Biochemist: The target is a DUF1801 domain-containing protein from a Chloroflexota bacterium, with this sequence: MANTKTGDPAVDTFLKGYAPPVREIAVKTREVILSVFPGATEKVFPGWKVIQYSAGAGREDVFAVISLQKERVNLGLANGAGLPDPEGLLEGTGQGIRHVKLTSPEAASAPAVRVLVQGALTATKNGS

The starting minibinder is: QIIDNEEVIGVIEEDGKAYLVFKDENGNIIDRILITPDNPMEVEKDEDDNSYLIIEIDGITYRVFIPDDQISLLFYLFLLKQ

Structure prediction before any mutation:
């Protein structure tokens, strides 16, 4: 399938600023997030170079952030510090958010990544 | 007015809050200002894919190097109100 476009005009416009390989990673990562929660609120912040995903209207409802880099995606996960991470994918410091570095669409498609996204969503809903 | 000397300014996170910090010649922090969601902010990339937080505090614009790994943390801390 076309792995560099989503059909959402705001997302596709934002992603056009990135090379096709990174764009493909971002599209796959987005697909994984939406497979976990199809009803997520998605908002592009071009000035921050991120796409935000929320389970509700409040800032405490943000569970995932796609951060676009030149050659990779950093998938930020709320409450990541508390998630089981048997494959050691989570990186970062701070009180709760962690990230996964994704350098290919195959990395984004790993079942462990989807499990972490589900965990972040669940923890966000329970911690409200 | 833009202040962008990376050796003398930086951003740190401490206890869920982010601060613009000022450093002396030896890298010691000599002052800090709490960053809040009301500060205008964005991320700029240079040709080498280094990331900078562009932040305005009291009419002064700072261009502050930030590690790529900290963009999602800083964004999450500030969760834009608007």
């Amino acid at each position: 399938m076309a792995n560099t476009k989503t059909g959402d005009p705001a997302v596709d416009t934002f992603l056009k600023g990135y090379a096709p390989p990174v764009r493909e990673i971002a599209v796959k990562t987005r697909e994984v997030i939406l497979s976990v929660f199809p009803g997520a609120t998605e908002k592009v912040f071009p000035g921050w170079k991120v796409i935000q995903y929320s389970a509700g209207a409040g800032r405490e409802d943000v569970f995932a952030v796609i951060s676009l880099q030149k050659e990779r995606v950093n998938l930020g996960l709320a409450n990541g510090a508390g998630l089981p991470d048997p494959e050691g994918l989570l990186e970062g410091t701070g009180q709760g958010i962690r990230h996964v570095k994704l350098t290919s669409p195959e990395a984004a498609s790993a079942p462990a990544v989807r499990v972490l996204v589900q965990g972040a969503l669940t923890a966000t809903k329970n911690g409200s | 007015q833009i202040i962008d000397n990376e050796e003398v300014i930086g951003v740190i996170e401490e206890d869920g809050k982010a601060y613009l910090v000022f450093k002396d010649e030896n890298g010691n922090i000599i002052d800090r200002i709490l960053i809040t969601p009301d500060n205008p902010m964005e991320v700029e990339k240079d040709e080498d894919d280094n990331s900078y937080l562009i932040i305005e505090i009291d009419g002064i614009t700072y261009r502050v190097f930030i590690p790529d790994d900290q963009i999602s943390l800083l964004f999450y801390l500030f969760l834009l109100k608007q």

Structural biologist: All the structures and binding effects we discuss are computed predictions, and none is an experimental measurement.

Biochemist: The first trial is K45Y, at a binder lysine that lies against target K49 and hydrogen-bonds to Q69. What happens?

Structural biologist: It ranks about the same. The tyrosine touches both target residues and bonds to the backbone of L68, apparently an even trade. The starting design remains the template, the best design so far, on which each trial builds.

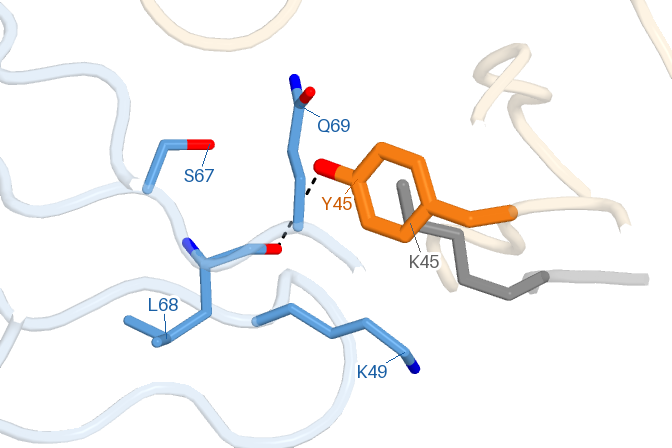
Binder K45Y beside target K49, S67, L68 and Q69, with the old side chain gray, the new one orange and target residues blue. Here and below, any dashes link polar atoms that lie close in one sampled model; the text goes by what most predictions agree on, which may be fewer bonds.

Biochemist: What about G16N with V43E? Binder G16 grazes target Q95, while V43 rests on target W48 and uses its backbone to bond to G47 and K49.

Structural biologist: The pair ranks far worse, with no reliable binding pose. A charge beside the target's tryptophan may disrupt the strand pairing, though neither substitution is tested alone.

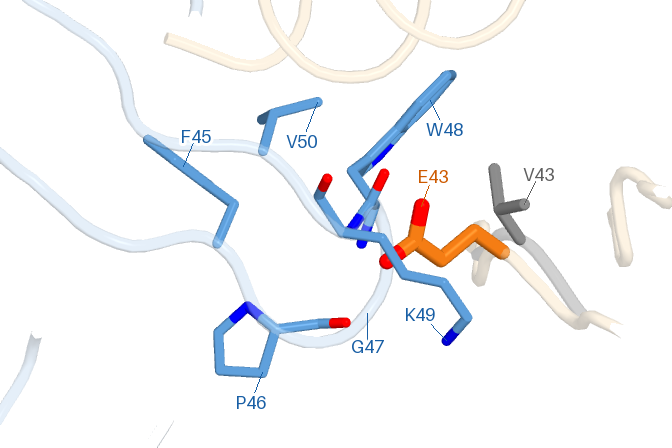
V43E laid onto the template's pose, near target G47, W48 and K49.

Biochemist: And L73I with L74G? These leucines in the binder's helix touch target I97 and W48, respectively.

Structural biologist: The prediction is essentially level, so the template stays. Both contacts largely fade, but the binder shifts, and its E13 and E47 gain hydrogen bonds to target Q95 and K70, which may compensate.

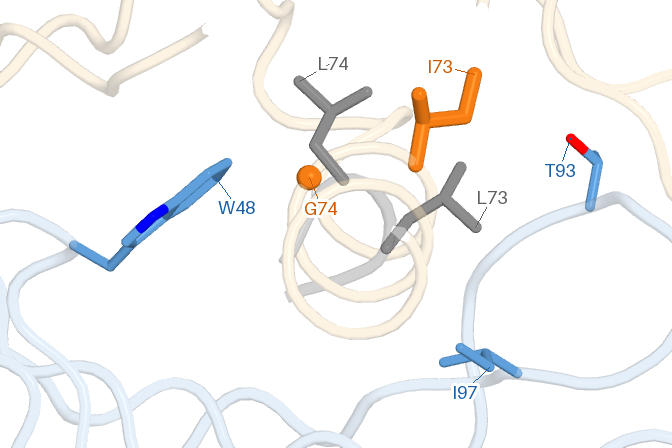
L73I and L74G with target W48, T93 and I97.

Biochemist: E42D shortens a binder side chain that sits against target G47. Does that matter?

Structural biologist: It comes out behind in the prediction, and the binder's placement becomes uncertain. The contacts don't explain why.

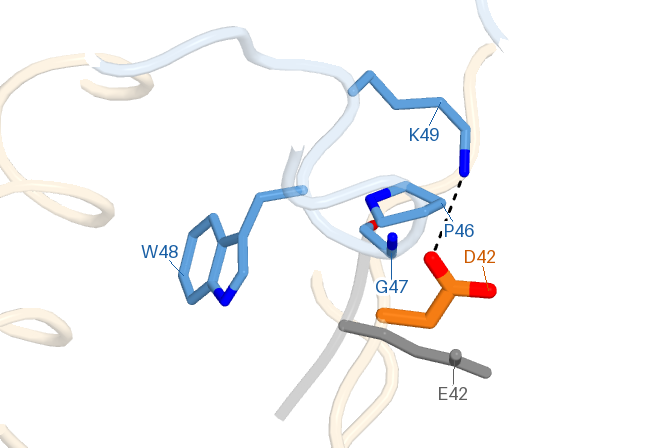
E42D near target P46, G47, W48 and K49.

Biochemist: Next come D68L and L74I. Binder D68, in a loop, touches target Q69 and forms a salt bridge with R72; L74 meets target W48.

Structural biologist: The calculation strongly disfavors them and finds no dependable pose. I suspect the loss of the salt bridge, since position 74 tolerates glycine in another pair, but a beta-branched isoleucine could also sit poorly in the helix.

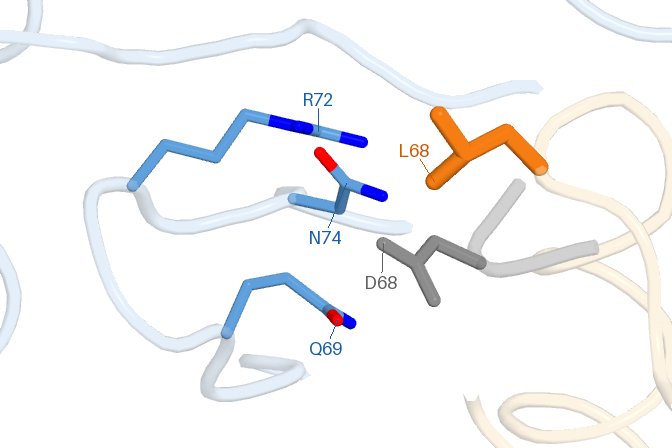
D68L superimposed on the template's pose, with target Q69, R72 and N74.

Biochemist: How do D49E and L53F fare? Both sit in one binder strand, where D49 touches target K70 and bonds to its backbone, and L53 leans on target W48.

Structural biologist: They come out far behind, without a convincing modelled complex. Both side chains grow, so either a misplaced carboxylate or crowding at the tryptophan could be responsible.

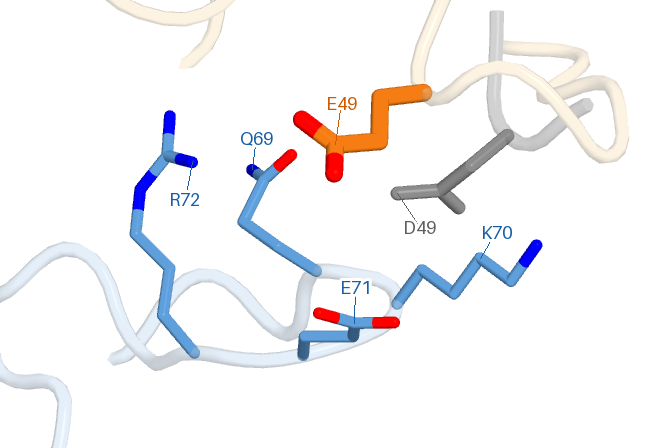
D49E alongside target Q69, K70, E71 and R72.

Biochemist: Back in the helix, what of Y76L with L79W? Binder Y76 contacts target V62, A78 and I97, while L79 only brushes target Q52, R59 and V62.

Structural biologist: The ranking hardly moves, and neither is kept. The leucine meets target V65, G76, A78 and I97, and the tryptophan reaches F45 and R59. Losses elsewhere, including binder D49's hydrogen bond to target K70, may offset that packing.

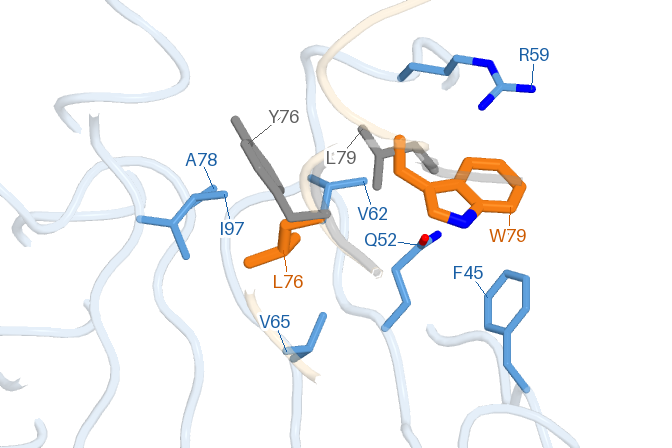
Y76L and L79W among target F45, R59, V62, V65, A78 and I97.

Biochemist: Now M41F is combined with D49E. Binder M41 lies on target W48, and D49 holds the backbone of target K70.

Structural biologist: This ranks worse and yields no trustworthy pose. D49E is common to two setbacks, which suggests that length matters there, but each also adds a phenylalanine near target W48.

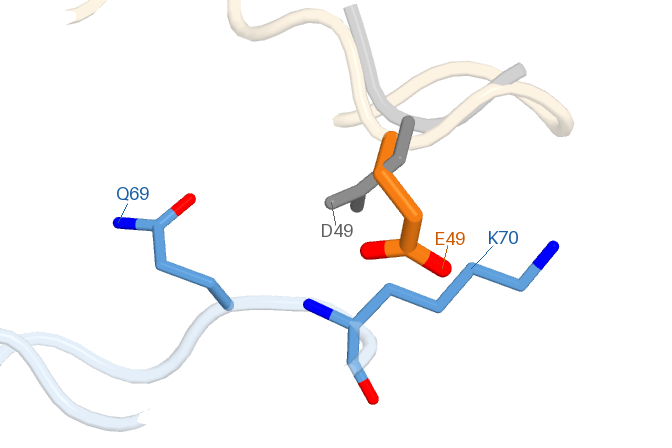
D49E placed on the template's pose, next to target Q69 and K70.

Biochemist: What does V43I do? That is the binder valine resting on target W48, with backbone bonds to G47 and K49.

Structural biologist: The calculation has no real preference, so valine stays. Isoleucine preserves those interactions and adds packing against target K49. Both are hydrophobic, beta-branched residues, which probably suits this strand.

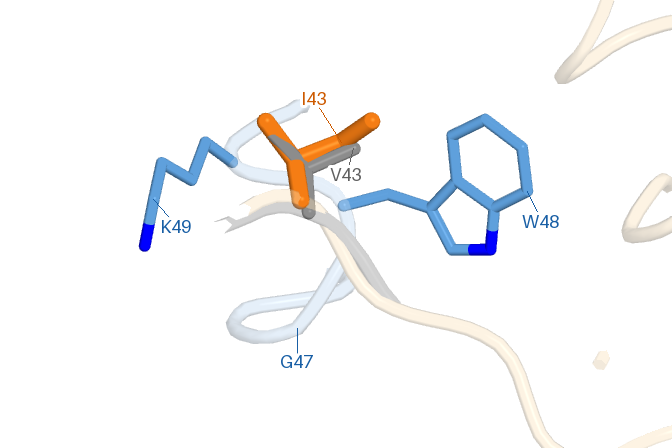
V43I against target G47, W48 and K49.

Biochemist: And D49N with D69Y? Binder D49 bonds to target K70, while D69, in a loop, touches target H99 and sits near the like charge of E91.

Structural biologist: They are disfavored, and no pose is well supported. Any relief of repulsion may be outweighed by tyrosine's bulk or by losing the negative charge beside target K70.

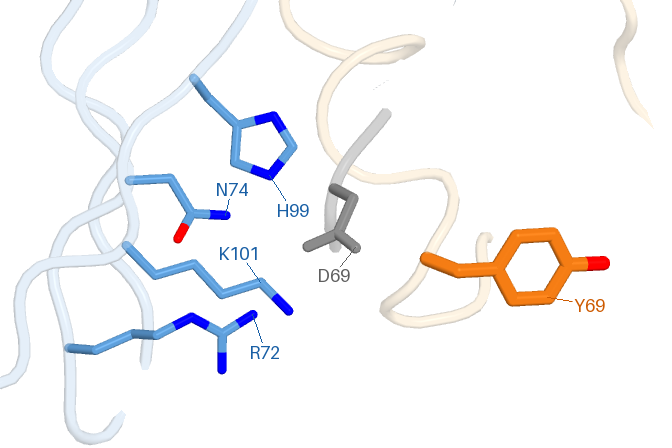
D69Y overlaid on the template's pose, with target R72, N74, H99 and K101.

Biochemist: How about F78E and L79Y in the helix? Binder F78 packs against target W48, and L79 skims target Q52, R59 and V62.

Structural biologist: The design falls far behind in the prediction and cannot be placed with confidence. Swapping an aromatic ring for a charge beside the tryptophan is a plausible cause, though the tyrosine may contribute.

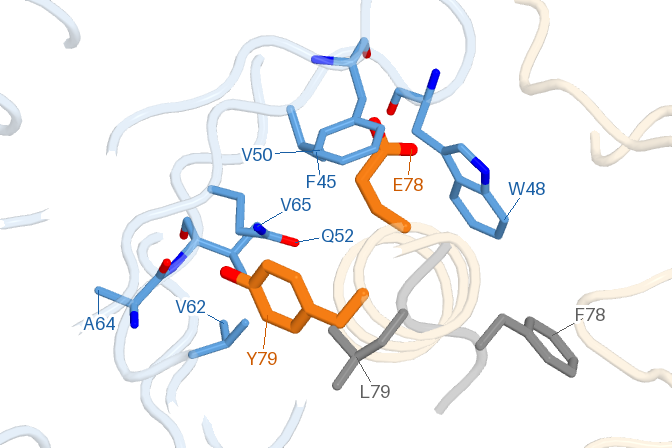
F78E and L79Y laid onto the template's pose, near target F45, W48, Q52 and V62.

Biochemist: Y76F removes the hydroxyl from the binder ring that touches target V62, A78 and I97. What follows?

Structural biologist: The modelled interface improves, and this becomes the template. Phenylalanine keeps those partners and adds target A64, V65, G76 and L77. This largely nonpolar patch probably accepts the ring more readily without a hydroxyl that needs water or a bonding partner. Elsewhere, binder L79 gains a backbone hydrogen bond to target R59, while D49 loses its bond to target K70.

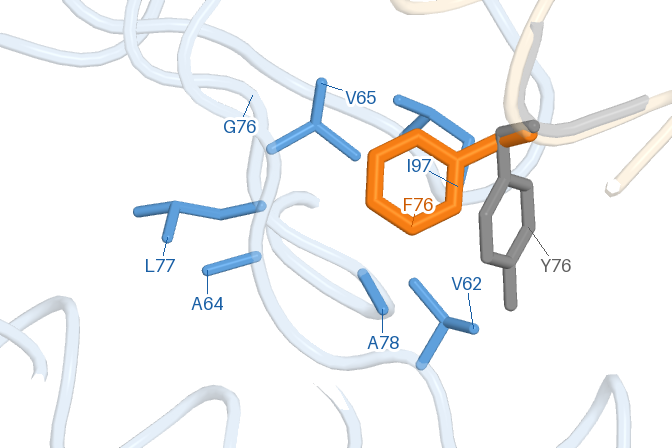
Y76F among target V62, A64, V65, G76, L77, A78 and I97.

Biochemist: On that template, M41Y replaces the binder methionine lying against target W48. How does it rank?

Structural biologist: Far worse. Tyrosine still touches the tryptophan, but binder V43 loses its backbone bonds to target G47 and K49, and binder E42 loses contact with that glycine. The rigid ring seems to push the strand away where flexible methionine fits.

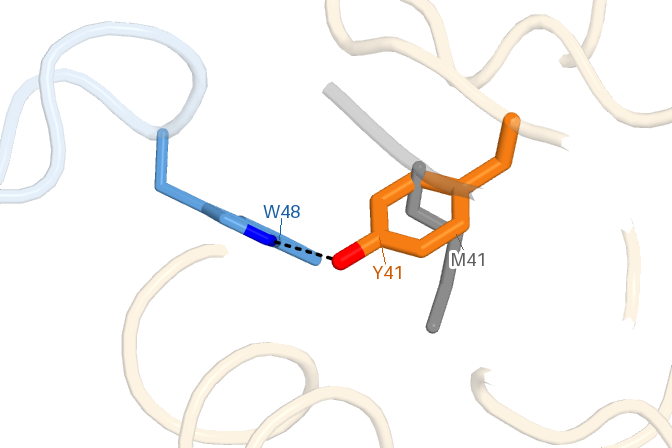
M41Y beside target W48.

Biochemist: What about E42K with D69T? Binder E42 contacts target G47, and D69 contacts target H99.

Structural biologist: The pair comes out ahead in the prediction, and both join the template. Each keeps its partner, while binder D49 regains its bond to target K70 and binder D68 gains one to target N74. The binder's L79 loses its bond to target R59. A small neutral residue may suit the region around target E91, but the credit can't be divided.

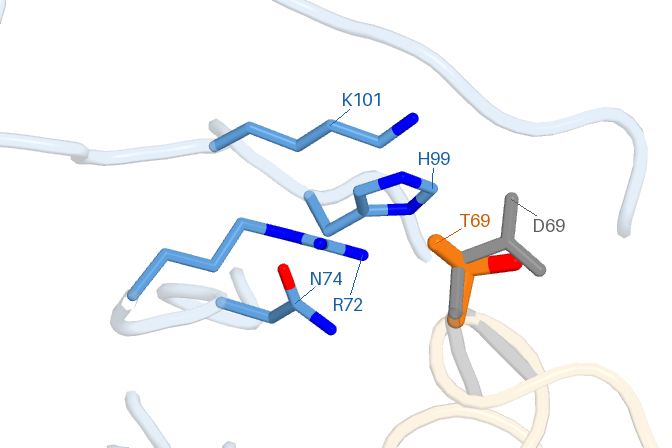
D69T with target R72, N74, H99 and K101.

Biochemist: Then K45Y comes with T69D. Binder K45 still touches target K49 and bonds to Q69, and T69 rests on target H99.

Structural biologist: The modelled interface deteriorates sharply, so the template is unchanged. Tyrosine again bonds to the backbone of target L68, and aspartate still touches H99, but binder D68 loses its contacts with target Q69 and N74. Since K45Y alone is neutral on the starting design, the restored charge is the likelier cause.

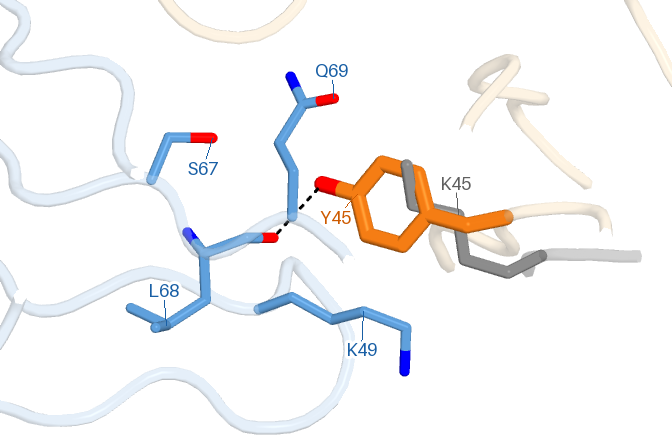
K45Y near target K49, S67, L68 and Q69.

Biochemist: And K42D with K45Y? Binder K42 lies against target G47, and K45 has the same contacts with target K49 and Q69.

Structural biologist: This pair is favored by the calculation and is kept. The pose shifts: binder D42 forms a salt bridge with target K49, while Y45 lies against target K49 and Q69 and hydrogen-bonds to S67. Binder E47 gains a salt bridge with target K70, although V43 loses its backbone bond to target G47. Removing two positive charges and adding an acid plausibly suits this lysine-bearing surface. Context evidently matters, because on the starting design aspartate at 42 ranks worse and tyrosine at 45 makes little difference.

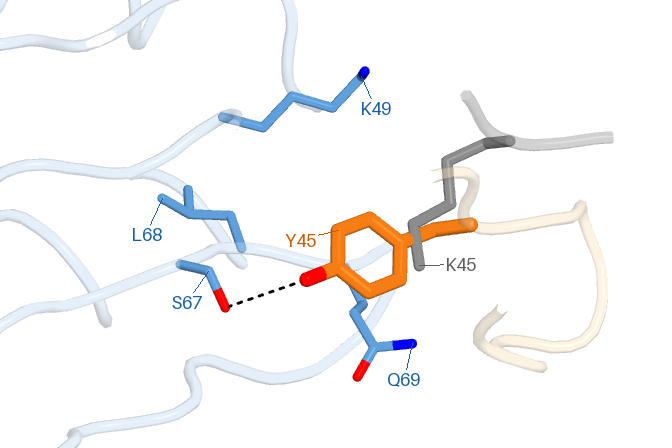
K45Y with target K49, S67, L68 and Q69 around it.

Biochemist: Which design is best overall?

Structural biologist: That one, carrying E42D, K45Y, D69T and Y76F relative to the start. It ranks far better than the starting design, and its interface is predicted with confidence. Its sequence is: QIIDNEEVIGVIEEDGKAYLVFKDENGNIIDRILITPDNPMDVEYDEDDNSYLIIEIDGITYRVFIPDTQISLLFFLFLLKQ

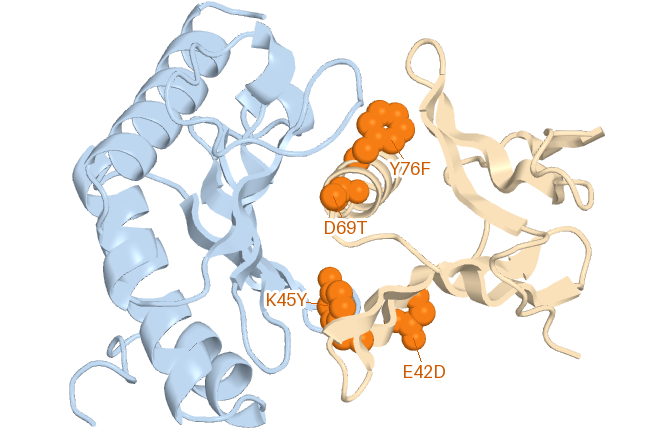
The whole final complex, with the target pale blue, the binder pale orange and side chains that differ from the start as orange spheres.

Biochemist: So what does this target want from a binder?

Structural biologist: The predictions favor hydrophobic cover for target W48 and the neighboring sheet. Flexible M41 and beta-branched V43 on the binder meet the tryptophan. In the final pose, binder F78 covers target F45, W48 and V50, while F75 reaches target V65, I97 and H99. Phenylalanine is favored at binder position 76 in the earlier pose, though it is no longer among the main contacts after the shift.

Around that core, they favor binder acids facing the target's basic residues: D42 with target K49, E47 with target K70, and D68 with target R72 and K101. Binder Y45 and D49 add hydrogen bonds along target residues 67 to 71, and small, neutral threonine appears to suit binder position 69.

The clearest thing to avoid in the binder is tyrosine at 41. Less certainly, because the substitutions come in pairs, the predictions disfavor acids at 43 and 78, replacing the aspartates at 49 and 68, and returning aspartate to 69.